Antibody Recognition of an RNA-Binding Surface: Worked Notes

The surface covered here belongs to the S4 RNA-binding domain of ribosomal small subunit pseudouridine synthase A from Vibrio cholerae. It is a mixed patch of helices, strands and loops, with greasy side chains, a tryptophan, and both acidic and basic groups close together. The binder is an antibody Fv, with a heavy-chain and a light-chain variable domain. Every structure and every change in binding described below is a computer model's prediction, not a laboratory observation.

Target sequence: MRLDKFLCDALGTTRKEATQLLKSGEVTVDDVVQKSGAFKLKETSCVEWQGREITLHGPRYIMMHKP

Starting binder, heavy-chain then light-chain: VH: QVQLVQSGAEVKKPGSSVKVSCKASGGDFDTSIIGWVRQAPGQGLEWVGSVSVLINMANYARKFQGRVTITADKSSNIAYMELTSLRFEDTAVYYCARPPEYDPRSESRRRFPQFEVWGQGTTVTVSS VL: QSALTQPPSASGSPGQSVTISCTGTYNDIGRYNYVSWYQQHAGKVPKLMIFEVSKRPSGVPDRFSGSKSGNTASLTVSGLQAEDEADYYCSSDEHGSGTIVFGGGTKLTVL

Residues are numbered sequentially along each chain, not by an antibody scheme. In the starting model, heavy-chain Leu54 and Ile55 covered target Thr13, Glu17, Gln20, Leu21 and Trp49, while heavy-chain Tyr102 and Arg109 reached target Lys35 and Asp31. Each step below was compared with the parent, the best design so far.

Step 1. The mutation was heavy-chain Arg111 to His, in the third heavy-chain loop (CDR-H3). Arg111 made only slight contact with target Glu26. Predicted affinity fell, so the parent stayed. The model could not place His111 with confidence. Histidine is smaller and usually carries less positive charge, which may suit an acidic neighbor less well.

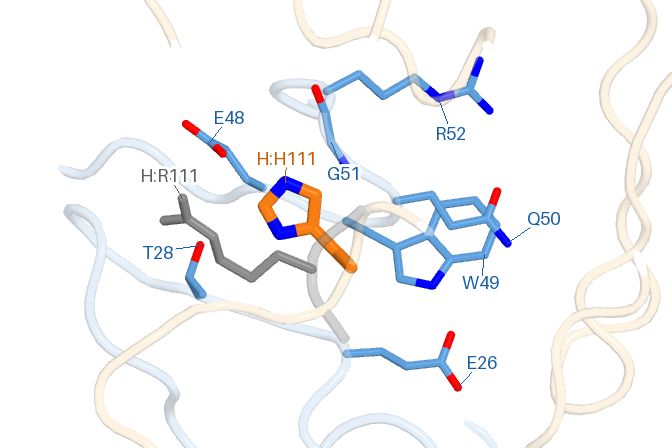
Heavy-chain Arg111 to His, with the old side chain gray, the new one orange and target Glu26, Thr28, Glu48, Trp49, Gln50, Gly51 and Arg52 blue; the variant is laid onto the parent's pose. The close-ups each come from a single predicted structure, whose polar contacts are dashed; the text counts only contacts that most of the models share.

Step 2. Light-chain Asp93 to Asn was the mutation, in CDR-L3, where Asp93 lightly touched target Gly51. Predicted affinity rose, and Asn93 entered the parent. Its side chain hydrogen-bonded to the backbone of target Gln50. The pose also shifted: light-chain Tyr32 gained a hydrogen bond to target Glu48, while heavy-chain Arg109 lost its salt bridge with target Asp31. Removing a negative charge near an acidic residue such as Glu48 may have helped.

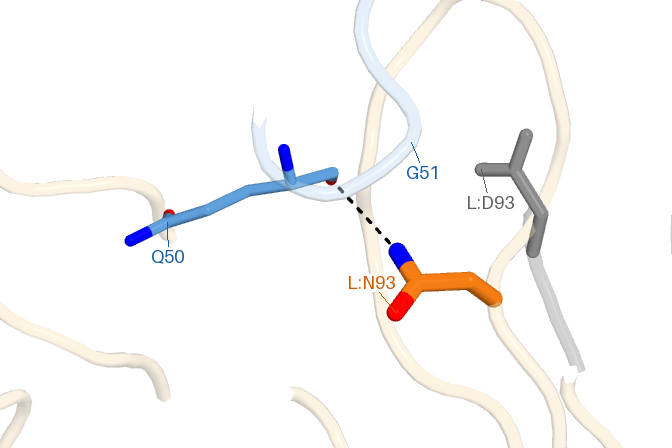
Light-chain Asp93 to Asn, with target Gln50 and Gly51.

Step 3. Two mutations came together: heavy-chain Asn59 to Lys, in CDR-H2, and light-chain Asn93 to Ser. Asn59 brushed target Arg52; Asn93 held the Gln50 backbone. Predicted affinity fell, and neither was kept. Lys59 hydrogen-bonded to both the side chain and the backbone of Gln50, but Ser93 found no steady contact. The loss of the Asn93 bond may have mattered, though the pair cannot be separated.

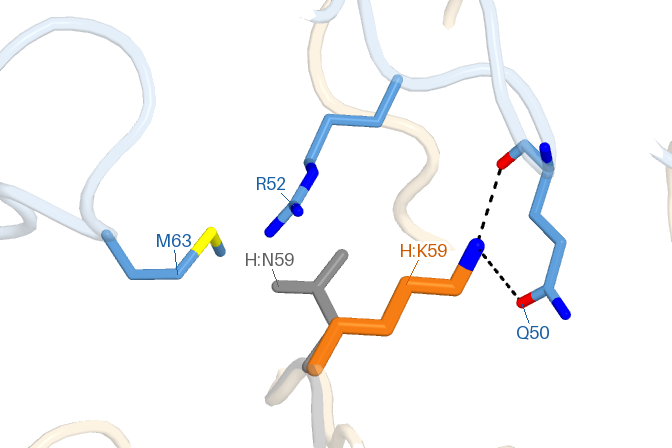
Heavy-chain Asn59 to Lys, with target Gln50, Arg52 and Met63.

Step 4. Heavy-chain Phe112 to Tyr was paired with light-chain Tyr34 to Phe. Phe112 lay against target Gln50, and Tyr34 grazed Gly51. Predicted affinity was essentially unchanged, and the parent was retained. Tyr112 still met Gln50, while Phe34 had no lasting contact. Each mutation adds or removes just one hydroxyl, probably a small matter here, although opposing effects could also have cancelled.

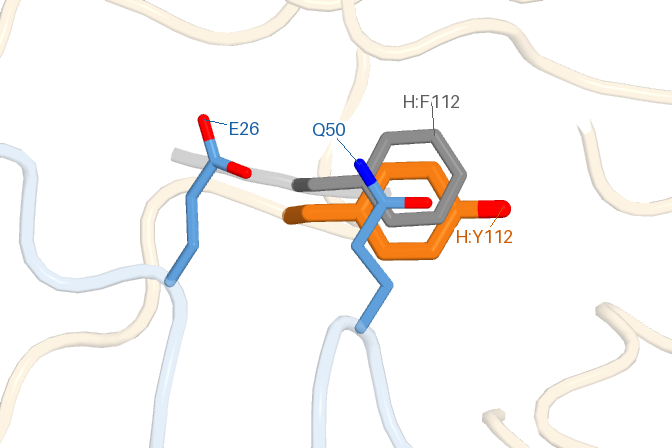
Heavy-chain Phe112 to Tyr, with target Glu26 and Gln50.

Step 5. The mutations were heavy-chain Met57 to Ala and Asn59 to Glu, both in CDR-H2. Met57 covered target Leu11 and Trp49; Asn59 again only brushed Arg52. Predicted affinity fell, and both were dropped. The pose shifted, Ala57 touched Met64 instead, and Glu59 formed a salt bridge with Arg52. That new bridge evidently did not make up for the rest; alanine's small size is one possible cost.

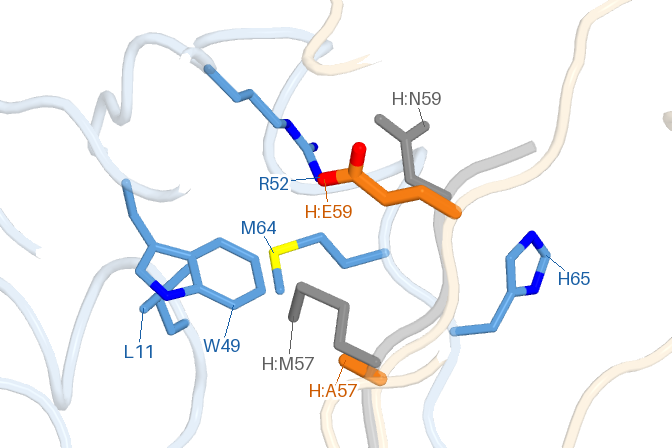
Heavy-chain Met57 to Ala and Asn59 to Glu, with target Leu11, Trp49, Arg52, Met64 and His65.

Step 6. Heavy-chain Met57 to Leu was joined by Tyr102 to Phe. Met57 sat on target Leu11 and Trp49, while Tyr102 covered Lys23 and Ser24 and hydrogen-bonded to the Lys23 backbone. Predicted affinity rose, and both mutations joined the parent. Leu57 met Trp49 and Met64; Phe102 kept its two neighbors but lost the hydrogen bond. Elsewhere, heavy-chain Asn59 bonded to Arg52 and light-chain Tyr32 to Asp31. The contacts do not show which mutation deserves the credit.

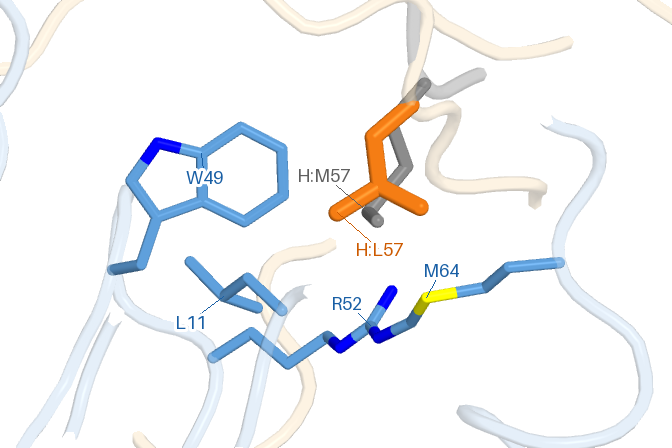
Heavy-chain Met57 to Leu, with target Leu11, Trp49, Arg52 and Met64.

Step 7. Light-chain Gly98 to Ser altered a CDR-L3 residue whose backbone paired with that of target Gly51. Predicted affinity fell sharply, leaving the parent as it was. The Ser98 side chain bonded to the Gln50 backbone instead, and light-chain Gly96 lost its backbone pairing with Glu53. Even a small added side chain may have disturbed this close backbone match.

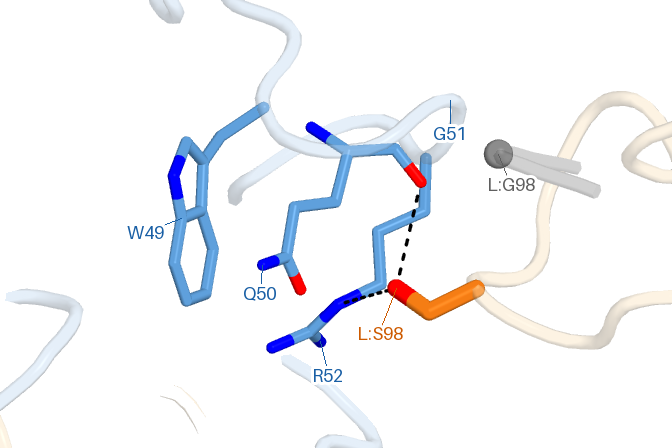
Light-chain Gly98 to Ser, with target Trp49, Gln50, Gly51 and Arg52.

Step 8. Heavy-chain Ile55 to Asn and light-chain Gly96 to Glu were made together. Ile55 nestled among target Thr13, Glu17, Leu21 and Trp49; Gly96 paired through its backbone with Gly51 and Glu53. The predicted loss of affinity was large, and neither was kept. Neither new side chain was placed with confidence. A polar group in a greasy site and a negative charge near Glu53 are both plausible causes.

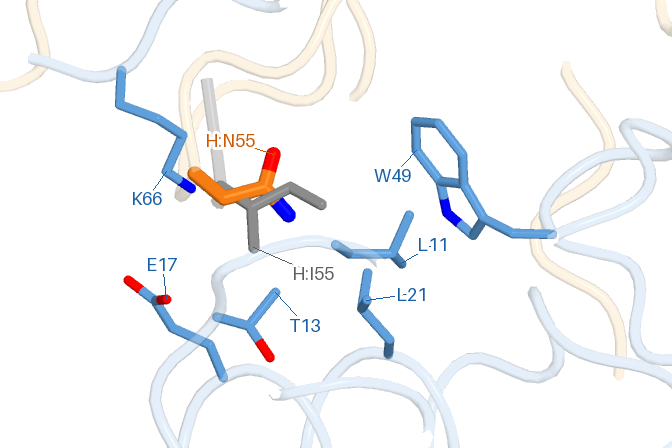
Heavy-chain Ile55 to Asn, with target Leu11, Thr13, Glu17, Leu21, Trp49 and Lys66; the variant is laid onto the parent's pose.

Step 9. In CDR-H2, heavy-chain Ser52 to Asn replaced a small residue resting on target Trp49. Predicted affinity fell, and Ser52 remained. Asn52 kept Trp49 and added a hydrogen bond to Glu26, but heavy-chain Leu54 lost Leu21 and Ile55 lost Trp49. The larger side chain may have displaced these greasy neighbors.

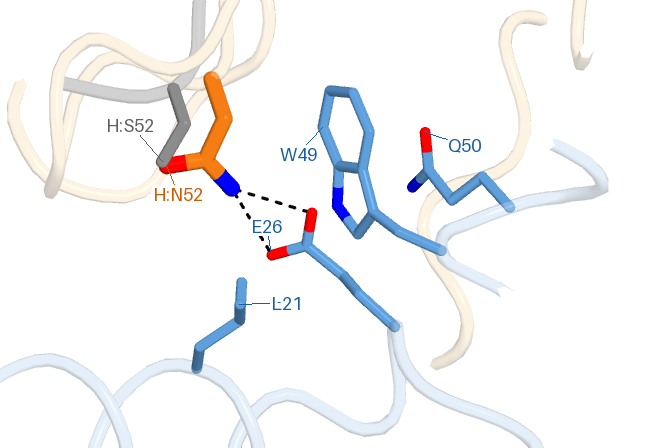
Heavy-chain Ser52 to Asn, with target Leu21, Glu26, Trp49 and Gln50.

Step 10. Light-chain Arg31 to Lys, in CDR-L1, came with Ser97 to Arg, in CDR-L3. Arg31 formed a salt bridge with target Asp31, and Ser97 skimmed Gly51 and Arg52. Predicted affinity fell, and the parent carried on. Lys31 scarcely reached Asp31, while Arg97 paired with Gly51 through its backbone. The weakened salt bridge is a likely contributor, but Arg97 also placed positive charge near Arg52.

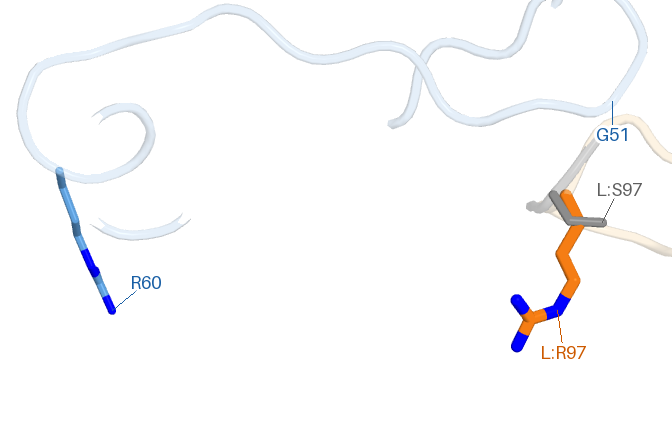
Light-chain Ser97 to Arg, with target Gly51 and Arg60.

Step 11. Heavy-chain Leu57 to Tyr changed the residue lying on target Trp49 and Met64. Predicted affinity dropped, so Leu57 was retained. Tyr57 touched Leu11 and Trp49 and hydrogen-bonded to Arg52. Meanwhile, heavy-chain Ile55 exchanged Leu21 for Leu11, Leu54 left Glu17, and light-chain Gly98 lost its pairing with Gly51. Tyrosine's extra bulk may have forced these adjustments.

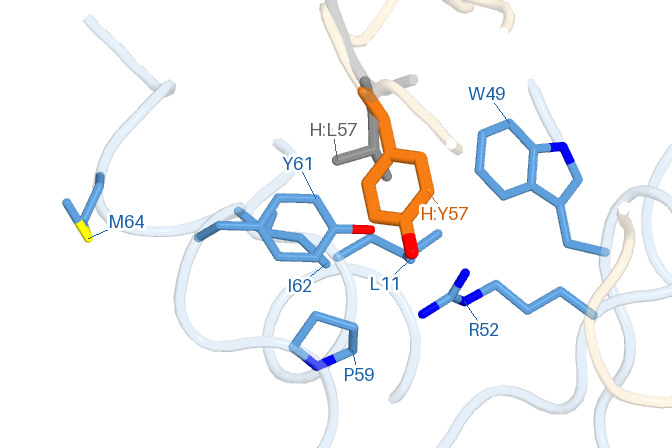
Heavy-chain Leu57 to Tyr, with target Leu11, Trp49, Arg52, Pro59, Tyr61, Ile62 and Met64.

Step 12. Heavy-chain Phe112 to Leu removed an aromatic ring that touched target Glu26 and Gln50. Predicted affinity rose, and Leu112 was carried forward. Leu112 itself had no steady contact, but heavy-chain Arg110 now met Gly25 and light-chain Asn93 bonded to the Gln50 backbone. The smaller side chain may have let its neighbors settle better, though the contacts do not prove it.

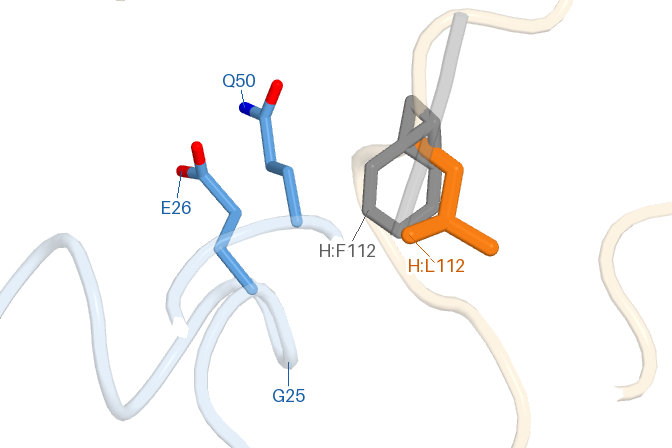
Heavy-chain Phe112 to Leu, with target Gly25, Glu26 and Gln50.

Step 13. Next came heavy-chain Arg110 to Leu. The Arg110 side chain hydrogen-bonded to the backbone of target Gly25 and lay against Gly25 and Val33. Predicted affinity fell heavily, and Arg110 stayed. Leu110 met Thr28 and Val33, while heavy-chain Arg111 lost its backbone pairing with Ser24. Leucine's side chain cannot hydrogen-bond, which probably explains part of the loss.

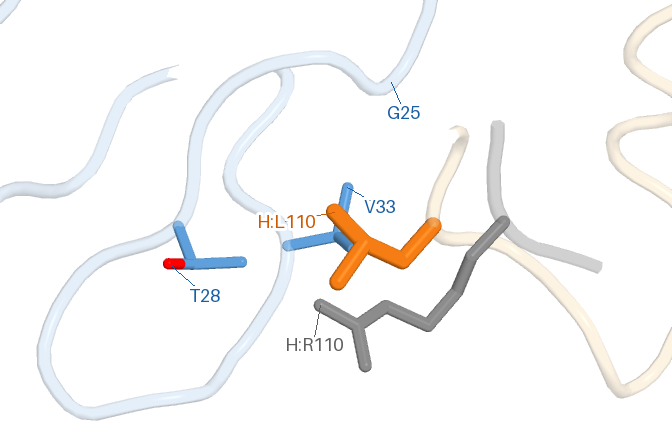
Heavy-chain Arg110 to Leu, with target Gly25, Thr28 and Val33; the old binder is laid onto the new pose.

Step 14. At the same position, heavy-chain Arg110 to Tyr again put the Gly25 and Val33 contacts at stake. Predicted affinity fell, and the parent was unchanged. Tyr110 just reached Thr28, and heavy-chain Arg111 lost both its pairing with Ser24 and its contact with Glu26. Tyrosine can hydrogen-bond, but it lacks arginine's charge and long, flexible reach.

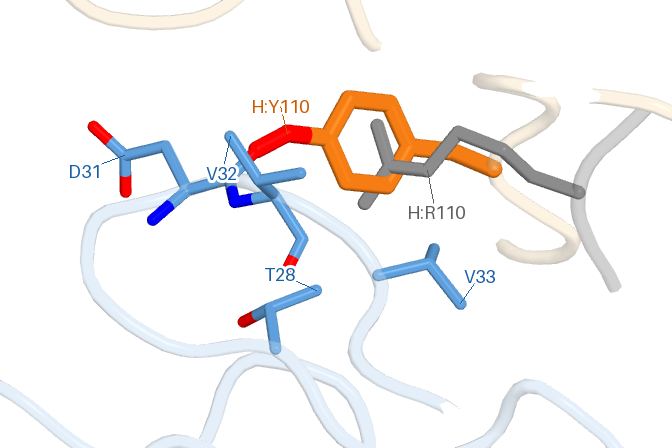
Heavy-chain Arg110 to Tyr, with target Thr28, Asp31, Val32 and Val33; the old binder is laid onto the new pose.

Step 15. Heavy-chain Ile55 to Asp replaced the residue set among target Thr13, Glu17, Leu21 and Trp49. Predicted affinity fell steeply, and Ile55 was kept. The pose shifted; Asp55 touched Leu11 and formed a salt bridge with Arg52, but heavy-chain Ser52 lost Trp49 and Leu54 lost Glu17 and Gln20. A charged group probably suits this largely greasy site poorly.

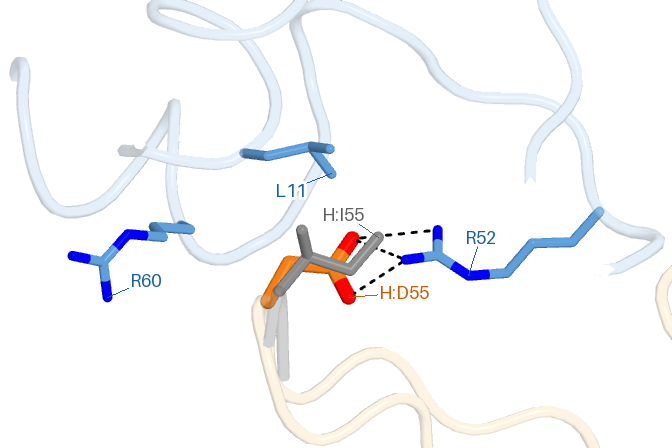
Heavy-chain Ile55 to Asp, with target Leu11, Arg52 and Arg60; the old binder is laid onto the new pose.

The best design overall was therefore the parent left by step 12. It carries heavy-chain Leu57, Phe102 and Leu112 and light-chain Asn93. Its predicted affinity was far above that of the starting binder, though its modelled interface is only moderately confident.

Final binder, heavy-chain then light-chain: VH: QVQLVQSGAEVKKPGSSVKVSCKASGGDFDTSIIGWVRQAPGQGLEWVGSVSVLINLANYARKFQGRVTITADKSSNIAYMELTSLRFEDTAVYYCARPPEFDPRSESRRRLPQFEVWGQGTTVTVSS VL: QSALTQPPSASGSPGQSVTISCTGTYNDIGRYNYVSWYQQHAGKVPKLMIFEVSKRPSGVPDRFSGSKSGNTASLTVSGLQAEDEADYYCSSNEHGSGTIVFGGGTKLTVL

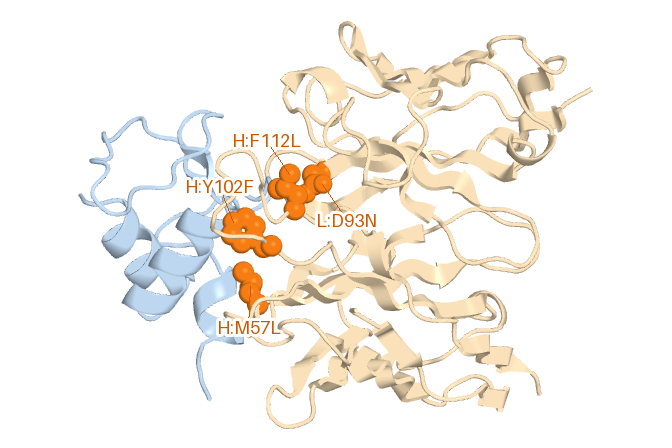
The whole final complex, with the target pale blue, the binder pale orange and the side chains that differ from the start shown as orange spheres.

What this target wants from a binder

The predictions favor a greasy CDR-H2 ridge over target Leu21 and Trp49. Heavy-chain position 55 calls for a hydrophobic side chain such as Ile: Asp cost much on its own, and Asn did so alongside another mutation. Position 57 favors Leu, with Tyr too large and Ala doubtful, since Ala was tried only in company. Position 52 favors a small Ser.

In CDR-H3, position 110 wants Arg to hold the Gly25 backbone; Leu and Tyr both fell short. Arg is also preferred to His at 111. Leu did better than Phe at 112, despite making no steady contact of its own.

On the light chain, Asn at 93 suits the Gln50 backbone better than Asp, and Gly98 should stay Gly to preserve backbone pairing. Keeping Gly96 and Arg31 also seems prudent, but their replacements were tested only in pairs. Above all, a new hydrogen bond or salt bridge, even to Arg52, should not be bought by disturbing the greasy core or the backbone pairing.